Mutational analysis of a minibinder against a bacterial GIY-YIG domain-containing protein

Sequence of the target, a bacterial GIY-YIG domain-containing protein: MNSYFVYIVRCSDEAYYTGITNDIDRRISEHNFGIDSKCFTFKRRPVELVYSEYFSNVKDAISMEKRIKGWTRKKKEALIKGDFEELVRLSKKGSHTSTGSV

Sequence of the starting minibinder: EPLVLGSLVFRDRRELRAFARRNPGEFEPALEEAIRESRQLRRAARRNRRARRAFRQLSKVLVDAVFSDDDDDDQ

Here is the predicted structure of the unmutated complex.
């Protein structure tokens, strides 16, 4: 059985970072130890895990990670709280650019 | 892996999004019911490992279902 986790960390400046890993504890330690100076979190340490979700299928994990990465801060916060009523409200708010530029 | 939203079952995300577009009268009630169920499961998940697992499974489907509109642009 393969294990994949999609996660969100809160950085020291309150920014959110979304990632995917097969080992949450190791990955959070790597972020805080600063093994990759090019990572978004390097200058924003320490980070705190605020959301994680297990997947047995890597395609599902990748799809969810990509979707969450594109979200606004408010959508990420609603997911962190598990507040799907708020997520629905935010998805219908129309904060994205209007279509029909032609 | 099939996506289960209340009584609705979908083969994949594309099928879910197409159904939502074609059948809003059936999709929206199922989504609302699933959202209510997620709230109940989240409350139960603190003391119940089965409820926590169920909440996690439902959350995955809800992320796809709630944001099916993100991919509704005609292209």
């Amino acid at each position: 059985m393969n294990s994949y986790f999609v996660y969100i960390v809160r950085c020291s400046d309150e920014a959110y970072y979304t990632g995917i890993t097969n080992d949450i504890d190791r990955r959070i330690s790597e972020h805080n130890f600063g093994i990759d100076s090019k990572c978004f979190t390097f200058k924003r340490r320490p980070v705190e895990l605020v959301y994680s979700e297990y997947f047995s299928n890597v395609k599902d994990a990748i799809s969810m990670e990509k979707r969450i990465k594109g979200w606004t801060r408010k959508k990420k916060e609603a997911l962190i709280k598990g507040d799907f009523e708020e997520l629905v409200r935010l998805s219908k708010k129309g904060s994205h650019t209007s279509t029909g530029s032609v | 892996e099939p996506l289960v939203l209340g009584s609705l079952v979908f083969r994949d995300r594309r099928e879910l999004r197409a159904f939502a577009r074609r059948n809003p009268g059936e999709f929206e009630p199922a989504l609302e019911e699933a959202i209510r169920e997620s709230r109940q499961l989240r409350r139960a998940a603190r003391r119940n490992r089965r409820a926590r697992r169920a909440f996690r499974q439902l959350s995955k489907v809800l992320v796809d279902a709630v944001f099916s509109d993100d991919d509704d642009d005609d292209q």

All structures and effects on binding described here were computed, and none was measured by experiment.

1. The first mutant changed L to E at position 62, in the binder's third helix, where the leucine had packed against the target's F84. This was best thought of as a large downgrade to predicted binding. No reliable pose emerged, probably because a charged carboxylate is a poor partner for a phenyl ring. The starting design was retained.

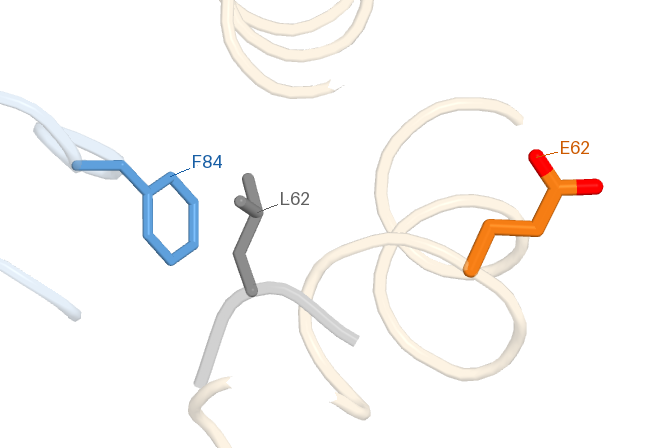
The L to E mutation at position 62 beside the target's F84, with the old side chain gray, the new one orange and target residues blue. In every panel, a dashed line is a polar contact in that particular model; the text goes by what most predictions agree on, which may be fewer bonds.

2. Near the end of the third helix, D was changed to A at position 73, which had no steady contact with the target. With this mutation, the modelled binder appeared to bind about as tightly as before. The alanine made no steady contact either, suggesting that the acid had contributed little. The mutation was not kept.

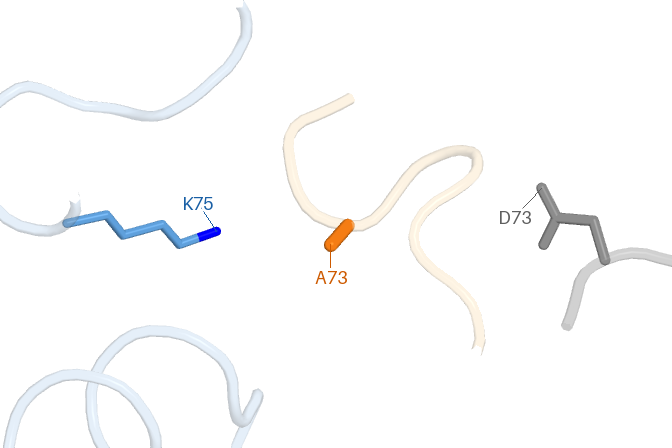
The D to A mutation at position 73, with the target's K75.

3. R was changed to H at position 56, another third-helix site without a steady target contact. Binding was predicted to improve if this mutation was introduced, and the mutant became the best design so far. The pose shifted, and the histidine packed on and hydrogen-bonded to the target's strand residue E53. A compact polar ring may have fitted there better than a long, flexible chain.

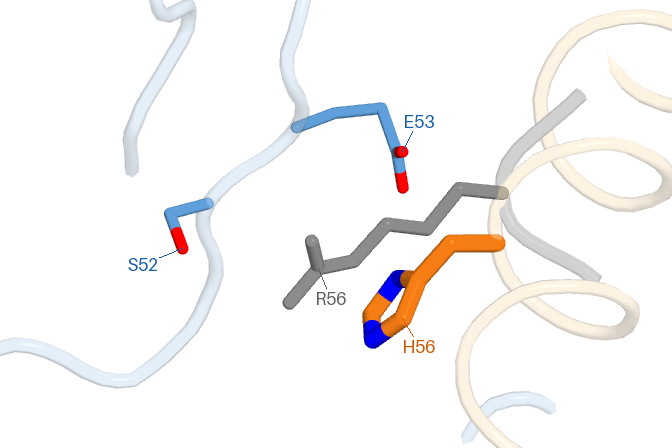
The R to H mutation at position 56, with the target's S52 and E53.

4. This mutant combined F to T at position 55, V to E at position 63 and D to H at position 69. The binder's F55 had packed on the target's G82 and F84, and its V63 on M64 and W71, while D69 had no steady partner. Against the best design so far, the mutant was predicted to be a much poorer binder, and it was discarded. It had no dependable pose. Polar groups in place of hydrophobic packing were a plausible cause, though no mutation could be singled out.

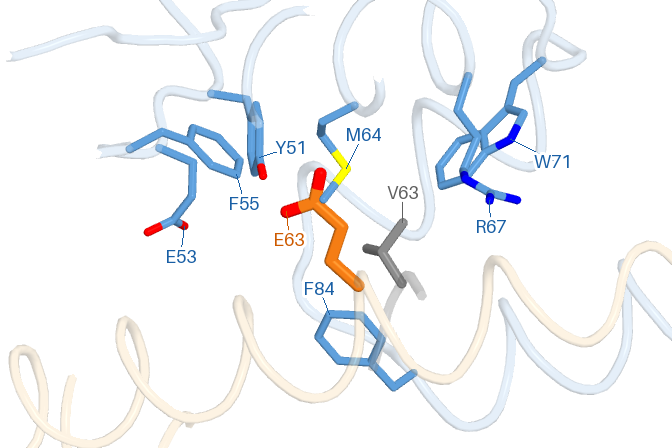
The V to E mutation at position 63, with target residues including M64, W71 and F84.

5. In the second helix, E was changed to D at position 28, where the glutamate had only grazed the target's K92. The computed effect was strongly affinity-reducing, so the glutamate stayed. No pose could be assigned with confidence. The shorter acid may have fallen short of the lysine, but so faint a contact did not explain so large a loss.

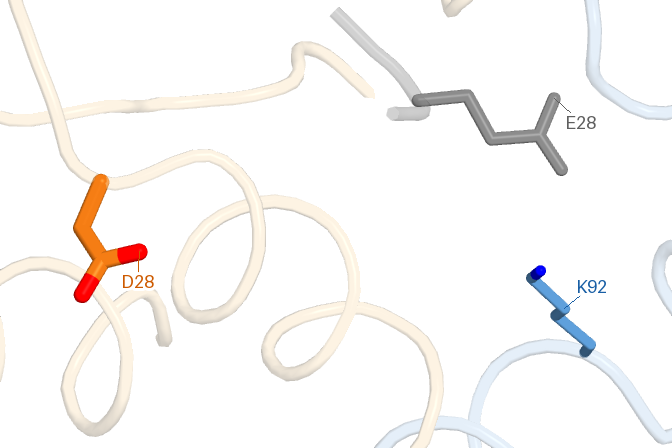
The E to D mutation at position 28, with the target's K92.

6. H was changed to K at position 56, replacing the ring that packed on and hydrogen-bonded to the target's E53. After this mutation, the modelled binder likely bound more loosely, and histidine was retained. The pose moved, and the lysine hydrogen-bonded to the backbone of the target's S52 instead. Like the original arginine, it formed no salt bridge with E53, suggesting that fit mattered more here than positive charge.

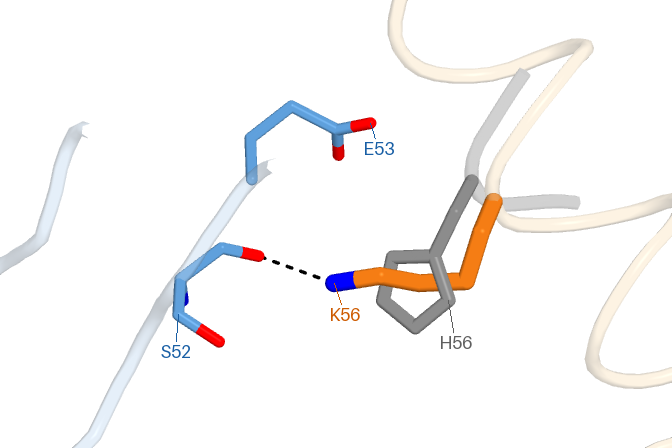
The H to K mutation at position 56, with the target's S52 and E53.

7. R to A at position 17, R to H at position 42 and F to N at position 55 were made together. The binder's R17 had lain near the target's like-charged R67, its R42 had hydrogen-bonded to the K81 backbone and packed on G82, and its F55 had packed on G82 and F84. The set amounted to a severe downgrade in predicted binding and was dropped. No credible pose remained. Any relief of repulsion was presumably outweighed by the loss of contacts around the target's G82.

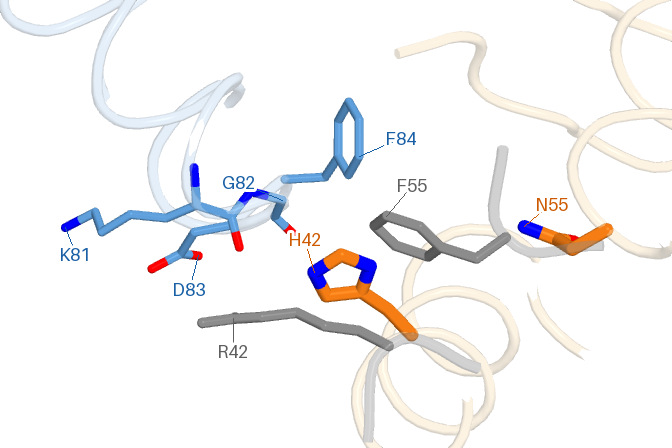
The R to H mutation at position 42 and F to N at position 55, with the target's K81, G82, D83 and F84.

8. In the first helix, R was changed to K at position 13, where the arginine had hydrogen-bonded to the target's S63. With lysine, the binder appeared in the model to bind more tightly, making this the best design so far. The lysine preserved the hydrogen bond and added a salt bridge with the target's D60. Its smaller charged tip could apparently sit within reach of both partners.

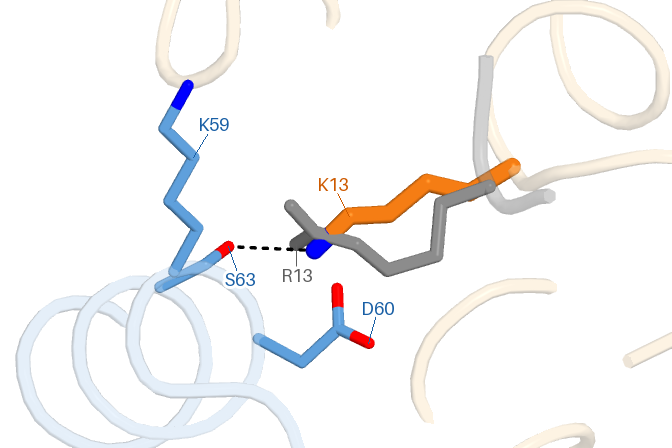
The R to K mutation at position 13, with the target's K59, D60 and S63.

9. This mutant carried E to A at position 28, R to K at position 39 and D to N at position 73. The binder's E28 had by now formed a salt bridge with the target's K92, its R39 had one with E85, and its D73 brushed R67. If these mutations were introduced together, binding was expected to weaken greatly, so none was kept. The new K39 still paired with the target's E85, but A28 and N73 had no steady contacts. The lost bridge to K92 was the likeliest cause, though it was not isolated.

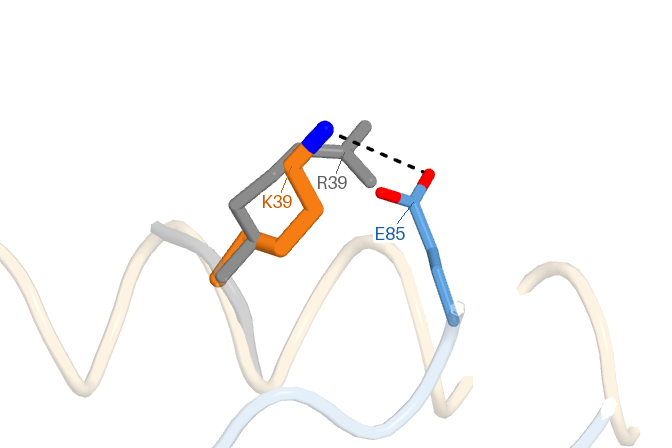
The R to K mutation at position 39, with the target's E85.

10. I was changed to N at position 35, where the second helix had packed on the target's F84, E85 and V88. Relative to the best design so far, this was predicted to give a far poorer binder, and it was set aside. The pose became uncertain. An amide of similar size probably could not replace a hydrocarbon side chain on this largely nonpolar patch.

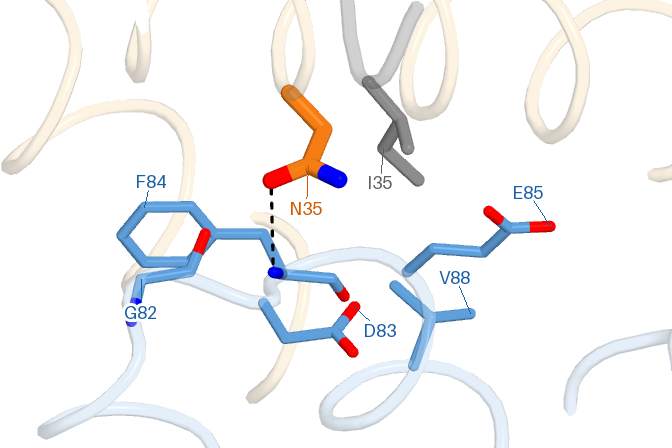
The I to N mutation at position 35, with target residues including F84, E85 and V88.

11. The third helix received V to I at position 63, D to E at position 64 and D to E at position 70. The binder's V63 had packed on the target's M64 and W71, its D64 had a salt bridge with R67, and its D70 had no steady contact. The combination was computed to be affinity-enhancing and became the best design so far. The isoleucine also reached the target's L79, E64 maintained the bridge, and E70 lightly touched K75. Each side chain was a carbon larger, so better reach may have helped, but the credit could not be divided.

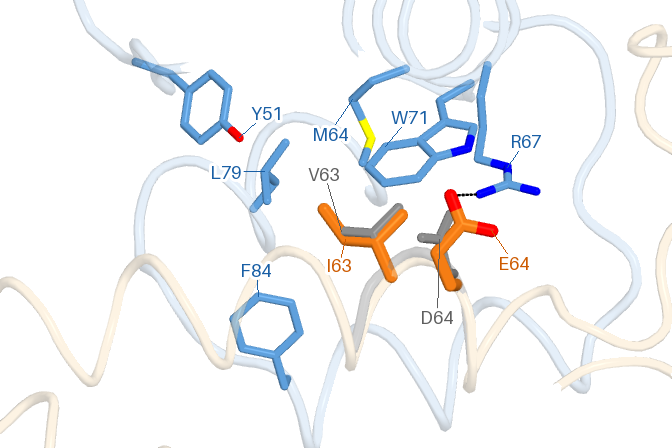
The V to I mutation at position 63 and D to E at position 64, with target residues including M64, R67, W71 and L79.

12. D was changed to L at position 69, a third-helix site with no steady target contact. After this mutation, the predicted complex was likely tighter, and the mutant became the best design so far. The leucine only skimmed the target's V88, S91, K92 and K93. Elsewhere, the binder's L31 gained packing on V88 and its V66 on W71 and L87, while its I63 left W71, its F67 left K75 and its E64 lost the bridge to R67. The benefit may therefore have come indirectly, from a resettling of the interface.

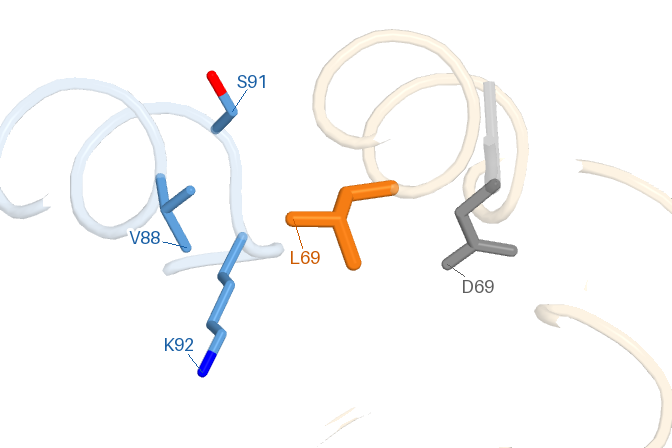
The D to L mutation at position 69, with the target's V88, S91 and K92.

13. I was changed to S at position 63, where the isoleucine now packed on the target's M64, L79 and F84. This counted as a major downgrade to predicted binding, and isoleucine was retained. The serine touched only M64, and the binder's F55 and V66 lost their packing on the target's F84 and W71, respectively. A small polar residue probably left this hydrophobic site underfilled.

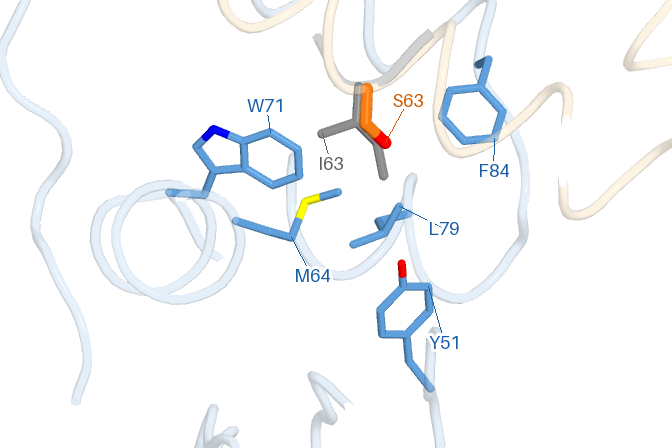
The I to S mutation at position 63, with target residues including M64, L79 and F84.

14. P to L at position 2 and S to P at position 7, both in the opening loop, were combined with F to A at position 19 in the first helix. None of the old residues had steadily touched the target. With these mutations, the computed binding appeared about as tight as before, and they were not adopted. The replacements also made no steady contacts, which probably explained the tolerance, although the binder's L69 gained packing on the target's K92.

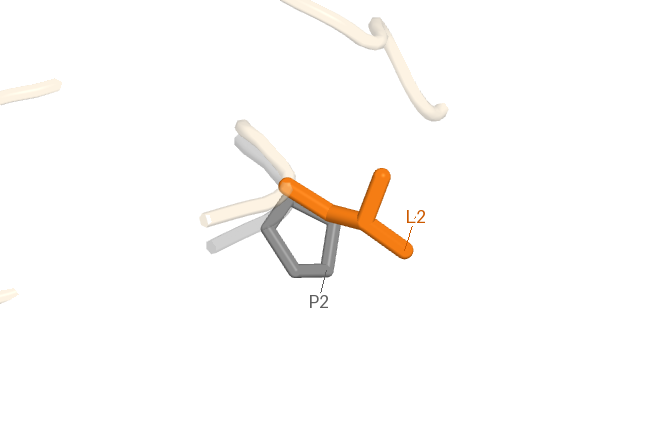
The P to L mutation at position 2, with no target residue near enough to be drawn.

15. This mutant combined K to R at position 13, H to R at position 56 and S to T at position 59. The binder's K13 had engaged the target's D60 and S63, its H56 had engaged E53, and its S59 had packed on F84. Binding was predicted to weaken sharply if the set was introduced, and it was rejected. The new R13 merely grazed the target's S63, and R56 packed on E53 without a hydrogen bond. T59 still met F84, but the binder's F55 and I63 no longer did. Undoing two earlier gains probably contributed, leaving the threonine's role unresolved.

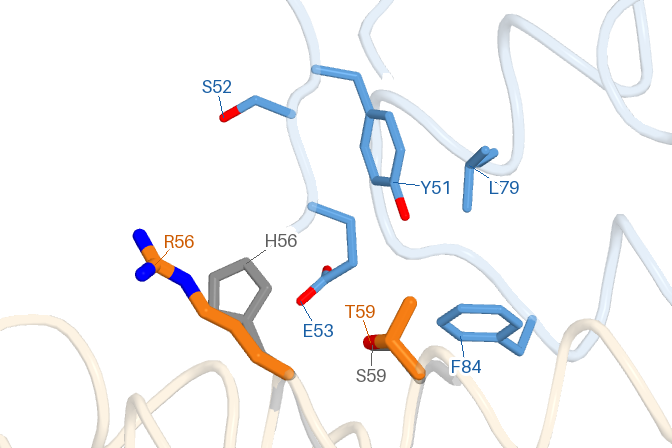
The S to T mutation at position 59 and H to R at position 56, with target residues including E53 and F84.

16. E was changed to Y at position 70. In the best design so far, this glutamate formed salt bridges with the target's R67 and K75, and both packed on and hydrogen-bonded to W71. Against that design, the mutant was predicted to be a poorer binder and was not kept. The tyrosine lay instead on the target's V88, S91 and K92, and the binder's K60 gained a salt bridge with E53. These gains apparently did not offset the loss of an acid between basic residues.

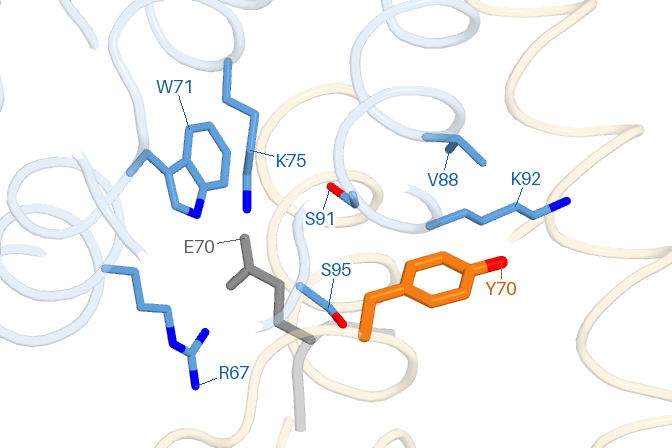
The E to Y mutation at position 70, with target residues including R67, W71, K75, V88, S91 and K92.

17. E was next changed to L at position 70, replacing the same partner of the target's R67, W71 and K75. The effect was modelled as strongly affinity-reducing, so the glutamate remained. The leucine packed on the target's K75 and S91, and the binder's F67 lost its packing on M64 and its backbone hydrogen bond to R67. As with tyrosine, nonpolar contact seemed an inadequate substitute for charge pairing.

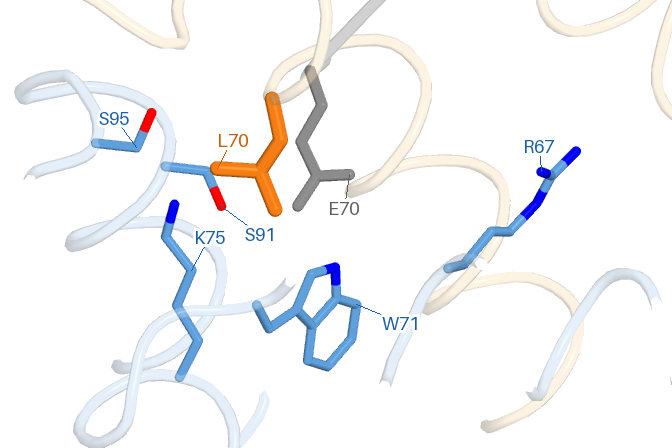
The E to L mutation at position 70, with target residues including R67, W71, K75 and S91.

18. I was changed to F at position 35, where the isoleucine had rested on the target's F84, E85 and V88. After this mutation, the modelled binder likely bound more loosely, and isoleucine was kept. The ring touched the same residues, but the binder's L31 lost contact with V88 while its L69 gained it. Together with the asparagine result, this suggested that the site favored a hydrophobic residue of moderate size.

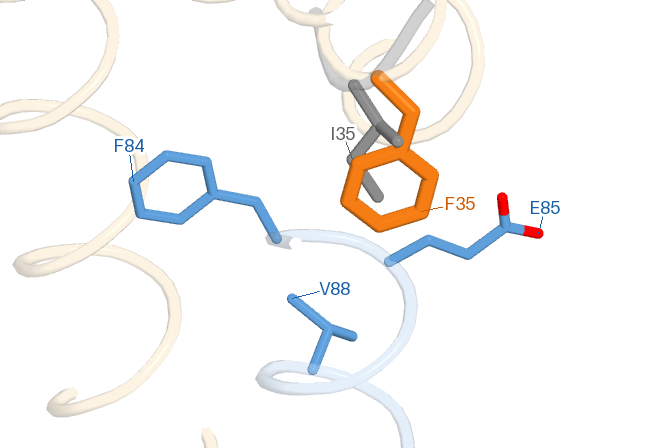
The I to F mutation at position 35, with the target's F84, E85 and V88.

19. R to P at position 42, S to T at position 59 and K to R at position 60 were made together. The binder's R42 had engaged the target's K81 backbone and G82, and its S59 had packed on F84. Its K60 had lain on the target's E53 and F55 and hydrogen-bonded to the Y54 backbone. The set was best regarded as a large downgrade to predicted binding and was discarded. The proline made no steady contact, R60 traded the backbone bond for a salt bridge with the target's D60, and T59 stayed on F84. Proline may have disrupted the second helix. The binder's F55 and I63 also left F84, as in the other T59 mutant, so the threonine may have shared the blame.

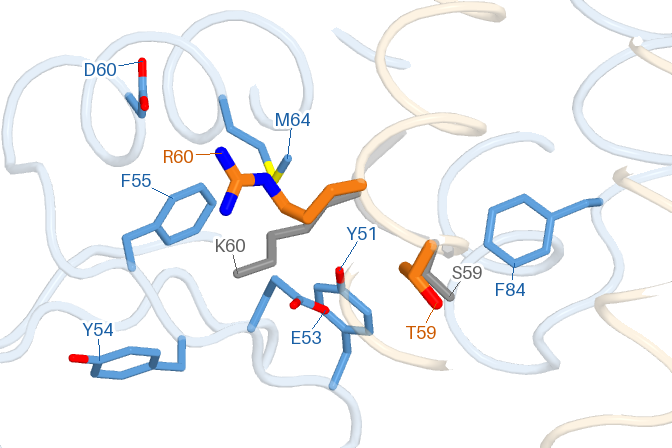
The K to R mutation at position 60 and S to T at position 59, with target residues including E53, Y54, F55, D60 and F84.

The best design overall was mutant 12, which carried K13, H56, I63, E64, L69 and E70. It had a confidently modelled interface and was predicted to bind far better than the starting design.

Final sequence: EPLVLGSLVFRDKRELRAFARRNPGEFEPALEEAIRESRQLRRAARRNRRARRAFHQLSKVLIEAVFSLEDDDDQ

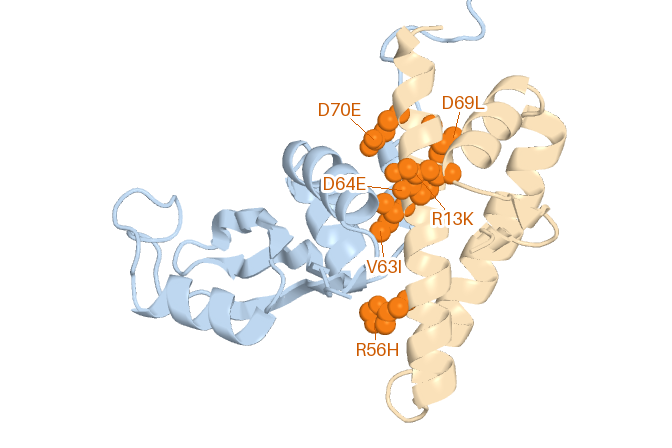
The whole final complex, with the target pale blue, the binder pale orange and the side chains that differ from the start as orange spheres.

The predictions favored a hydrophobic core covering the target's M64, W71, L79, F84, L87 and V88. The binder supplied it through L31, I35, F55, L62, I63, V66 and F67, with the small S59 also against F84. Single mutations supported isoleucine at positions 35 and 63 and leucine at position 62, while leucine at position 69 seemed to help from the edge.

Around this core, the predictions favored polar side chains of suitable reach: lysine at position 13 for the target's D60 and S63, histidine at position 56 for E53, glutamate at position 28 for K92, and glutamate at position 70 for R67, W71 and K75. The binder's R39, R42, K60 and D71 added polar contacts but were never tested alone. The models argued against polar or charged residues at core positions 35, 62 and 63, an aromatic ring at position 35, a long basic chain at position 56, a shorter acid at position 28, and uncharged replacements for the glutamate at position 70.